Side-chain requirements of a nanobody designed against a Synechococcales ferredoxin

The starting design is a 126-residue nanobody that meets its target, a ferredoxin from Synechococcales, with all three complementarity-determining regions (CDRs). All structures and binding outcomes here are computed, and none has been tested by experiment.

Target sequence: MGKEIHKHLLLCATPTKQKCFKSNEGQKTWESLKKTLKKFENDPSTKNFHILRSKADCLRICKNGPILLVWPDGIWYEKVSPEKISEIFTSHIIKGKPIEKWIFKKTPFLNSPRYS

Starting nanobody: QVQLVESGGGLVQAGGSLRLSCAVSGRLLYAYIVGWFRQAPGKEREFVATIDWDDGDTLYADSVKGRFTISRDTAKNMVFLQMNSLKIEDTALYYCAVRVFAGLFYNVSERYFAYWGQGTQVTVSS

Predicted complex (target, then binder):
């Protein structure tokens, strides 16, 4: 059985306008995400799991960046940093427990699980 | 390598109790959710209970709620299943397993579990 795609992580990392954030924080966070996923992909325990990642110029959220969207969950995290990437990955991606205090928006599909 | 060894199975009368143990050894980089499954003869393997290794959050199959309790001892790398008020239909081979990849916390499909023990037999007699 081949790997299944479980999540797609979209990070606003290289904005064409600096309205989301005003530093290289997006690029640092993108590098952290790549390192986190490379470590995950190299572990034998993850053979049935595939996570896609995309770097985006703009996700149309014009403040409190960097912004991370977890699809298909529809969970949007704000002010994401290299440190938060590690925690989001462990808690949300691996354990299935989104970190509510960092979520600014939820856009779930109909009939999907709901946070309470 | 991750290894899981179950123990504590045996023969017990209906209404009785057993405590299953699972020794977890080896490298567990992404092994935060540990659980029990069971398979009765001629049936599909089914979820029994899980525990989050870090914070102790638990989930139970409806058929065992109130009768079974999952727990862990992080210092000894052990997970336990206390089974009370046992019924004949609880007769099964019980497996310890580790979940290592994404799902929702409450979604306990066996497809999310990458490491499995060999199982310990529980037989409930009338």
């Amino acid at each position: 059985m081949g790997k299944e795609i479980h999540k797609h992580l979209l990070l606003c990392a290289t904005p064409t306008k600096q309205k989301c954030f005003k530093s290289n924080e997006g690029q640092k966070t993108w590098e952290s995400l790549k390192k986190t996923l490379k470590k995950f992909e190299n572990d034998p325990s993850t053979k049935n799991f595939h996570i896609l990642r995309s770097k985006a110029d703009c996700l149309r959220i014009c403040k409190n960046g960097p912004i991370l969207l977890v699809w298909p969950d529809g969970i949007w995290y704000e002010k994401v940093s290299p440190e938060k990437i590690s925690e989001i990955f462990t808690s949300h991606i691996i354990k299935g427990k989104p970190i509510e205090k960092w979520i600014f928006k939820k856009t779930p599909f109909l009939n999907s699980p709901r946070y309470s | 390598q991750v290894q899981l060894v179950e123990s504590g199975g045996g023969l017990v009368q209906a209404g009785g109790s057993l405590r299953l143990s699972c020794a977890v050894s080896g490298r567990l980089l992404y092994a935060y959710i540990v659980g029990w499954f069971r398979q009765a003869p001629g049936k599909e393997r089914e979820f029994v209970a899980t525990i989050d290794w870090d914070d102790g959050d638990t989930l139970y199959a409806d058929s065992v709620k109130g009768r079974f309790t999952i727990s862990r001892d992080t210092a000894k790398n052990m997970v336990f299943l206390q089974m009370n008020s046992l019924k004949i239909e609880d007769t099964a081979l019980y497996y310890c397993a580790v979940r290592v990849f994404a799902g929702l916390f409450y979604n306990v499909s066996e497809r999310y579990f990458a490491y499995w023990g060999q199982g310990t037999q529980v037989t409930v007699s009338s």

Numbering is sequential along each chain and follows no antibody scheme. In CDR1, Tyr30 lies against target Phe40, Asp43, Thr46 and Ile94. Aspartates in CDR2 form salt bridges with target Lys95 and Lys97, while CDR3 reaches target Glu4, His6, Lys7 and Phe49. Each candidate is compared with the parent sequence, the best design up to that point.

The first candidate, Ala102→Phe + Tyr112→Leu, alters CDR3 residues that touch target Lys7 and Ile93, and target His6, respectively. Once these mutations are made, the predicted interaction is undermined. No reliable pose emerges, so contacts cannot explain the loss.

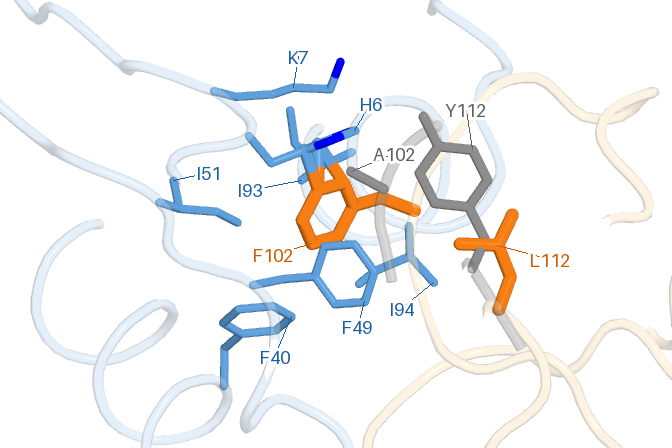
Ala102→Phe + Tyr112→Leu near target His6, Lys7 and Phe49, with old side chains gray, new ones orange and target residues blue. In every panel, a dashed line is a polar contact in that particular model; a bond that most other predictions lack is treated as absent in the text.

Phe101→Lys + Leu104→Gly replaces a CDR3 ring lying against target His6, Asn48 and Phe49, and a leucine grazing target Gly96. Swapping these in leaves a stronger predicted binder, which becomes the parent sequence. The pose shifts: Lys101 and Ala31 rest on target Lys95, Val100 reaches target Thr46 and Ala102 meets target Ile94, while Tyr32 loses its contacts. Gly104 makes no steady contact, but shedding bulk may help the loop resettle.

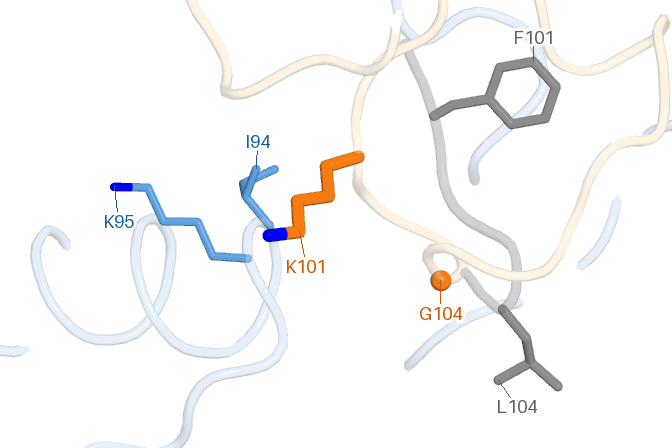
Phe101→Lys + Leu104→Gly near target Ile94 and Lys95, with the old binder laid onto the new pose.

Phe105→Trp + Asn107→Gly changes two CDR3 residues with no steady hold on the target in this pose. With these mutations, binding would probably be compromised. Trp105 reaches target Glu4, His6 and Phe49, but Ala102 loses target Ile94 and Tyr112 loses target Asn48. The larger ring may gain its contacts at its neighbours' expense.

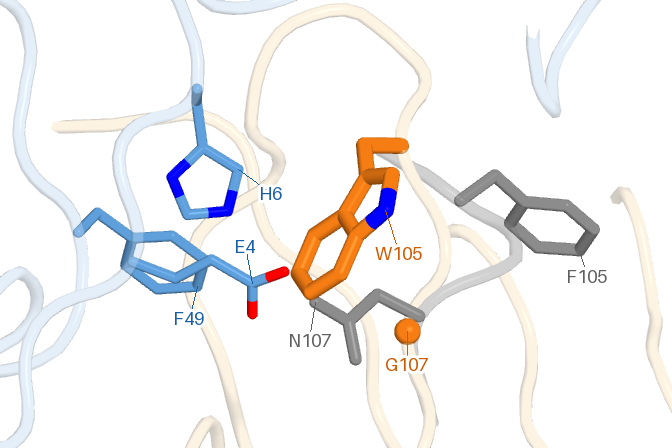
Phe105→Trp + Asn107→Gly near target Glu4, His6 and Phe49, with the old binder laid onto the new pose.

In Leu29→Thr + Ala102→Ile, the CDR1 leucine only brushes target Lys39 and Asp43, while the alanine sits against target Phe40, Phe49 and Ile94. The predicted change in binding is an increase, and both mutations are carried forward. Thr29 hydrogen-bonds to target Asp43, and Ile102 packs against target Phe40, Phe49 and Lys7. Lys101 also gains a hydrogen bond to the backbone of target Lys95. A hydroxyl suits a carboxylate and a branched hydrocarbon suits aromatic rings, so either mutation could be responsible.

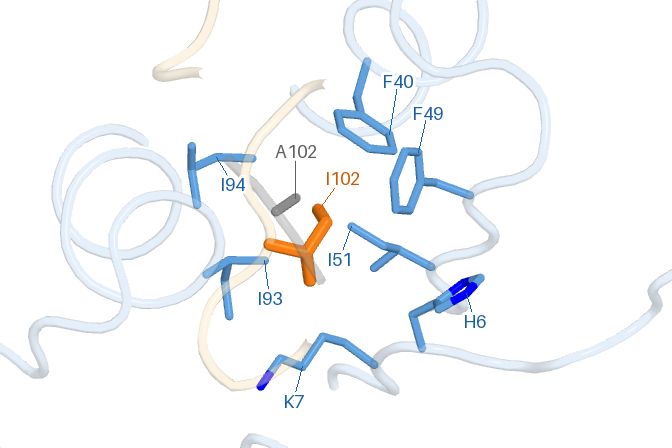
Ala102→Ile among target Lys7, Phe40, Phe49 and Ile94.

Val34→Ile + Val108→Thr concerns CDR1 and CDR3 residues that make no lasting target contact. Under this variant, the modelled interaction is essentially unaffected. The replacements also stay clear of the target, and the parent sequence stands.

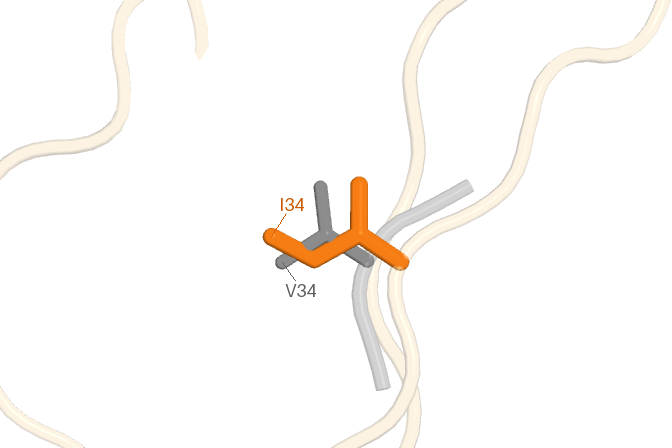
Val34→Ile, with no target residue close enough to be drawn.

Val108→Thr + Glu110→Pro likewise alters CDR3 positions off the interface. The pair seems not to matter for predicted binding and is not adopted. Neither new residue engages the target, and the loop apparently tolerates proline.

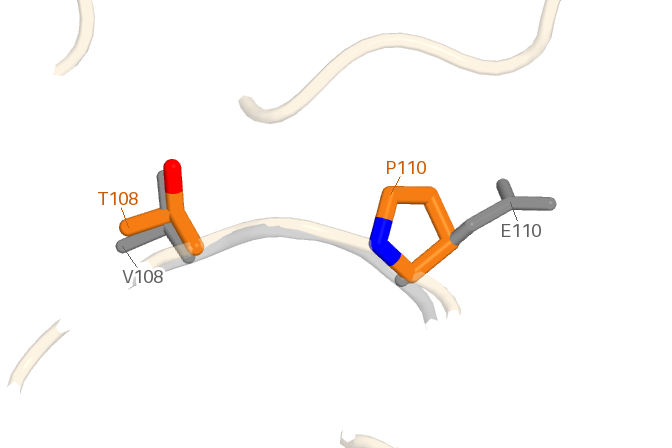
Val108→Thr + Glu110→Pro, with no target residue close enough to be drawn.

Thr29→Asn + Arg99→Leu + Val100→Ala replaces the hydrogen-bond partner of target Asp43 and two CDR3 residues on target Phe49, the valine also touching target Thr46. Once these mutations are made, the predicted interaction is severely undermined. Asn29 scarcely reaches target Asp43, Leu99 loses contact, and Ala100 lies on target Ser45 instead. Tyr30 and Lys101 also lose their hydrogen bonds to the target backbone. Uncovering target Phe49 probably contributes, although no single cause is isolated.

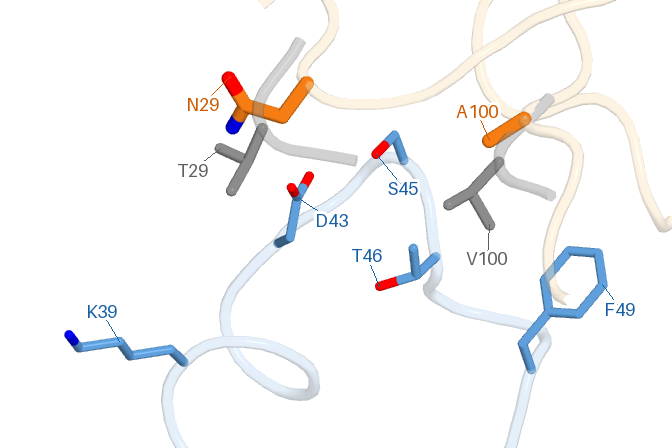
Val100→Ala + Thr29→Asn near target Asp43, Ser45, Thr46 and Phe49.

Asn107→Gly + Val108→Thr + Glu110→Pro combines three CDR3 positions without steady target contacts. Swapping these in gives a stronger predicted binder and a new parent sequence. The new residues remain off the interface, but Arg111 regains a salt bridge with target Glu4 that was lost earlier. Since the other two mutations were neutral together, Gly107 appears decisive in this background, perhaps by permitting a better loop conformation.

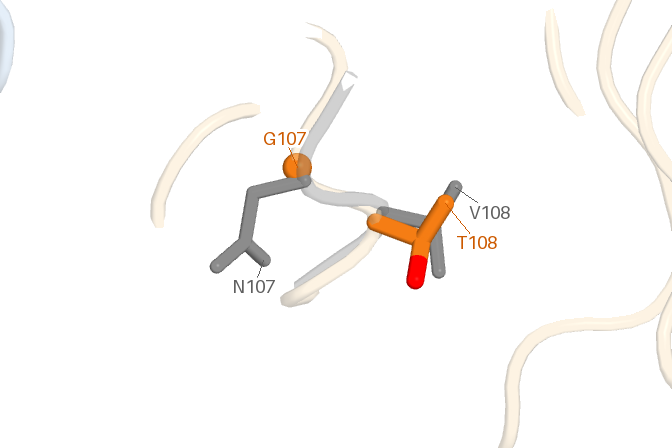
Asn107→Gly + Val108→Thr, with no target residue close enough to be drawn.

Phe105→Trp + Phe113→Tyr changes one CDR3 ring that now lies on target His6 and Phe49 and another with no steady contact. If these mutations were made, binding would likely be compromised. Trp105 keeps both contacts and adds target Glu4, while Tyr113 adds none. The contacts do not explain the decline, although tryptophan at 105 is common to two weaker candidates.

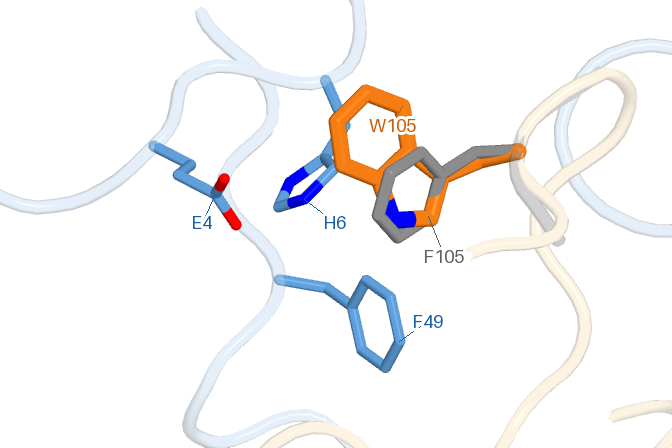
Phe105→Trp beside target Glu4, His6 and Phe49.

Lys101→Phe + Gly104→Leu restores two starting residues, replacing a contact-free glycine and a lysine that packs on target Lys95 and bonds to its backbone. The computed change in binding is a large decrease. Phe101 touches target Ile94 and Lys95 but cannot supply the side-chain hydrogen bond, Leu104 merely skims the surface, and Ile102 loses target Lys7. The loop seems to depend on the lysine, the glycine or both.

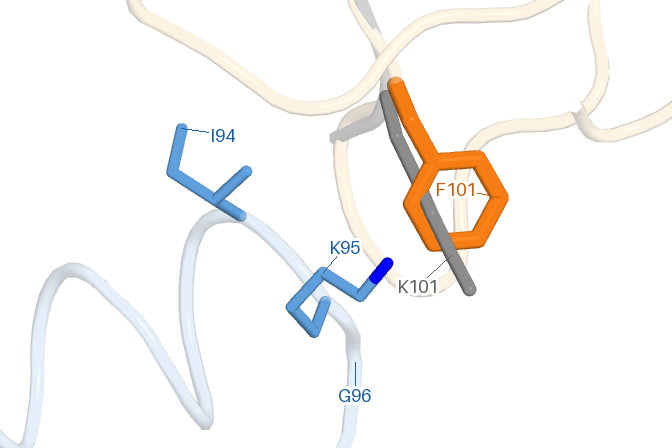
Lys101→Phe beside target Ile94, Lys95 and Gly96.

In Val100→Ser + Gly103→Ser, the valine covers target Thr46 and Phe49, and the glycine's backbone hydrogen-bonds to target Lys7, Ile93 and Ile94. Under this variant, the modelled interaction is disfavoured. Ser100 turns to bond with target Ser45, while Ser103 keeps the backbone bonds and adds others to target Lys7, His92 and Ile93. Polar groups pay to shed water, so these bonds may not compensate for the lost nonpolar packing.

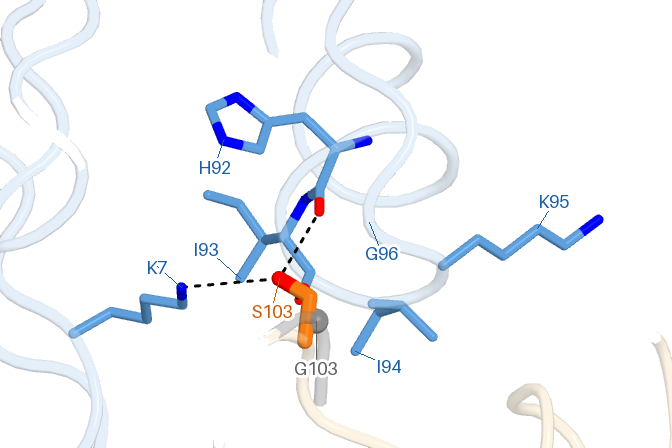
Gly103→Ser near target Lys7, His92, Ile93 and Ile94.

Thr29→Ile + Ile102→Tyr + Gly103→Leu alters the hydroxyl on target Asp43, the side chain against target Phe40 and Phe49, and the backbone-bonded glycine. The combination seems to hurt predicted binding badly. No dependable pose is found, so crowding at 102 and 103 is only a plausible explanation.

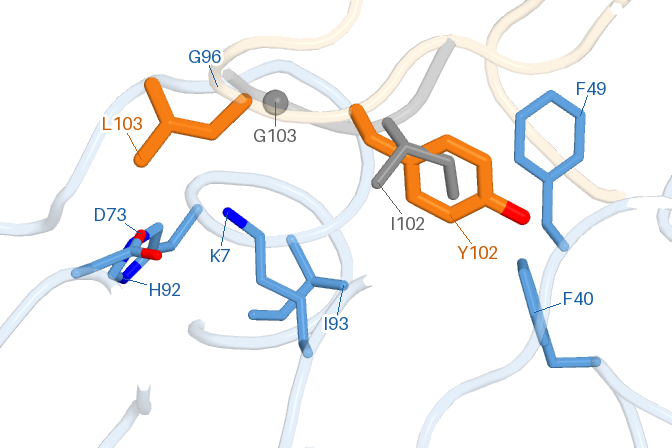
Ile102→Tyr + Gly103→Leu near target Lys7, Phe40, Phe49 and Ile93.

Thr29→Leu + Ala31→Pro + Lys101→Phe replaces the partner of target Asp43 and two residues resting on target Lys95. Once these mutations are made, the predicted interaction is greatly weakened. Pro31 and Phe101 still touch target Lys95, but the hydrogen bonds from 29 and 101 disappear, and Ile102 and Gly103 move from target Lys7 to His6. Losing two polar anchors may let the loop slip.

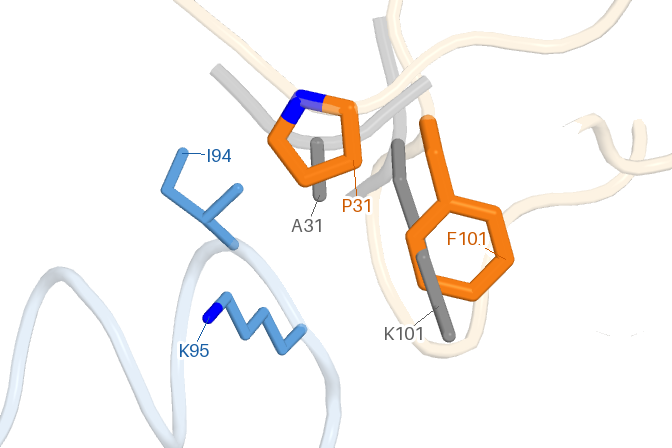
Ala31→Pro + Lys101→Phe beside target Ile94 and Lys95.

Phe105→Tyr + Tyr112→Arg changes two rings on target Phe49, the first also touching target His6 and the second hydrogen-bonding to target Glu4. Swapping these in leaves a far weaker predicted binder. There is no trustworthy pose to interpret, but greater polarity may suit this aromatic patch poorly.

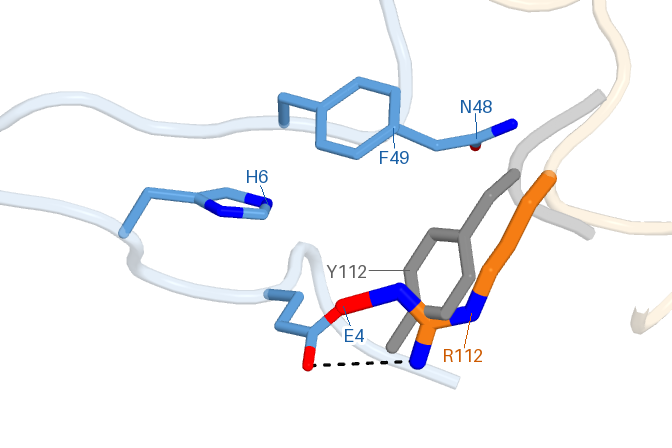
Tyr112→Arg near target Glu4, His6, Asn48 and Phe49.

Tyr30→Met + Phe105→Met removes the CDR1 ring that packs on target Phe40 and bonds to its backbone, along with the ring on target His6 and Phe49. With these mutations, binding would probably be severely compromised. The complex has no well-defined pose, possibly because flexible methionines cannot replace rigid, flat packing surfaces.

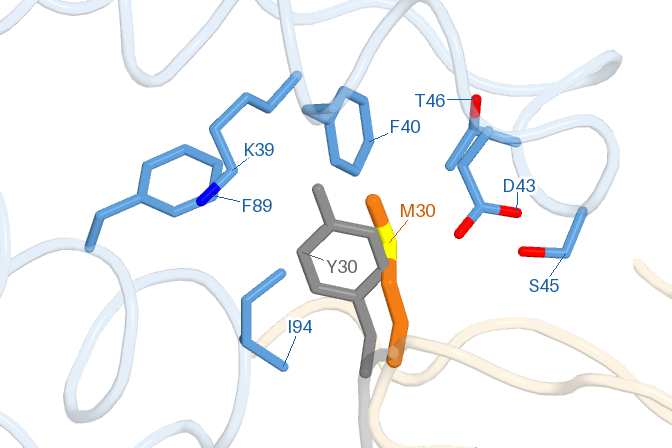
Tyr30→Met near target Phe40, Asp43, Thr46 and Ile94.

Tyr30→Phe + Tyr112→His + Ala114→Thr alters the tyrosines bonded to target Phe40 and Glu4, and a CDR3 alanine on target Ser45. The predicted change in binding is a decrease. His112 preserves the tyrosine's contacts, and Thr114 adds a hydrogen bond to the backbone of target Ser45. Phe30 packs as before but loses its hydrogen bond, making the missing hydroxyl a likely, though unisolated, cause.

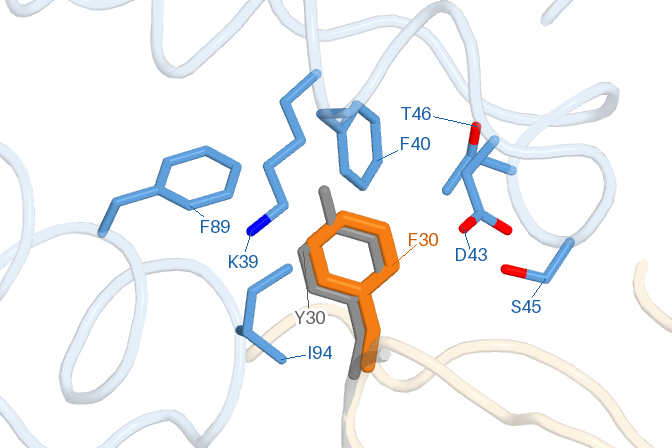
Tyr30→Phe near target Phe40, Asp43, Thr46 and Ile94.

The best design overall carries Leu29→Thr + Phe101→Lys + Ala102→Ile + Leu104→Gly + Asn107→Gly + Val108→Thr + Glu110→Pro. Its interface is confidently modelled, and its predicted binding is far better than that of the starting design.

Final nanobody: QVQLVESGGGLVQAGGSLRLSCAVSGRLTYAYIVGWFRQAPGKEREFVATIDWDDGDTLYADSVKGRFTISRDTAKNMVFLQMNSLKIEDTALYYCAVRVKIGGFYGTSPRYFAYWGQGTQVTVSS

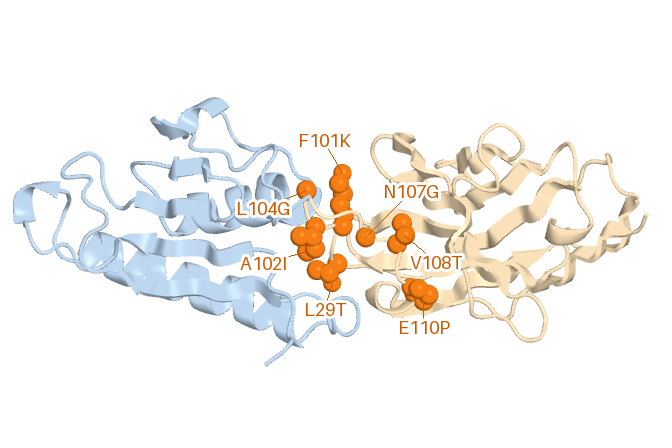
The final complex, with the target pale blue, the binder pale orange and side chains that differ from the start as orange spheres.

The predictions favour a binder that covers target Phe40 and Phe49 with Tyr30, Arg99, Val100, Ile102, Phe105 and Tyr112, using aromatic rings at 30, 105 and 112 and medium-sized branched side chains at 100 and 102. Around this patch they favour well-placed polar groups: Thr29 for target Asp43, the Tyr30 hydroxyl and Lys101 for the target backbone, and Arg111 and Tyr112 for target Glu4. Glycine suits 103, where the backbone does the bonding, and 104 and 107, where it may help shape the loop. Although these mutations were tested only in combination, the predictions argue against aromatic residues at 101 and 102, tryptophan at 105, nonpolar residues at 29, and trading nonpolar packing for extra hydrogen bonds.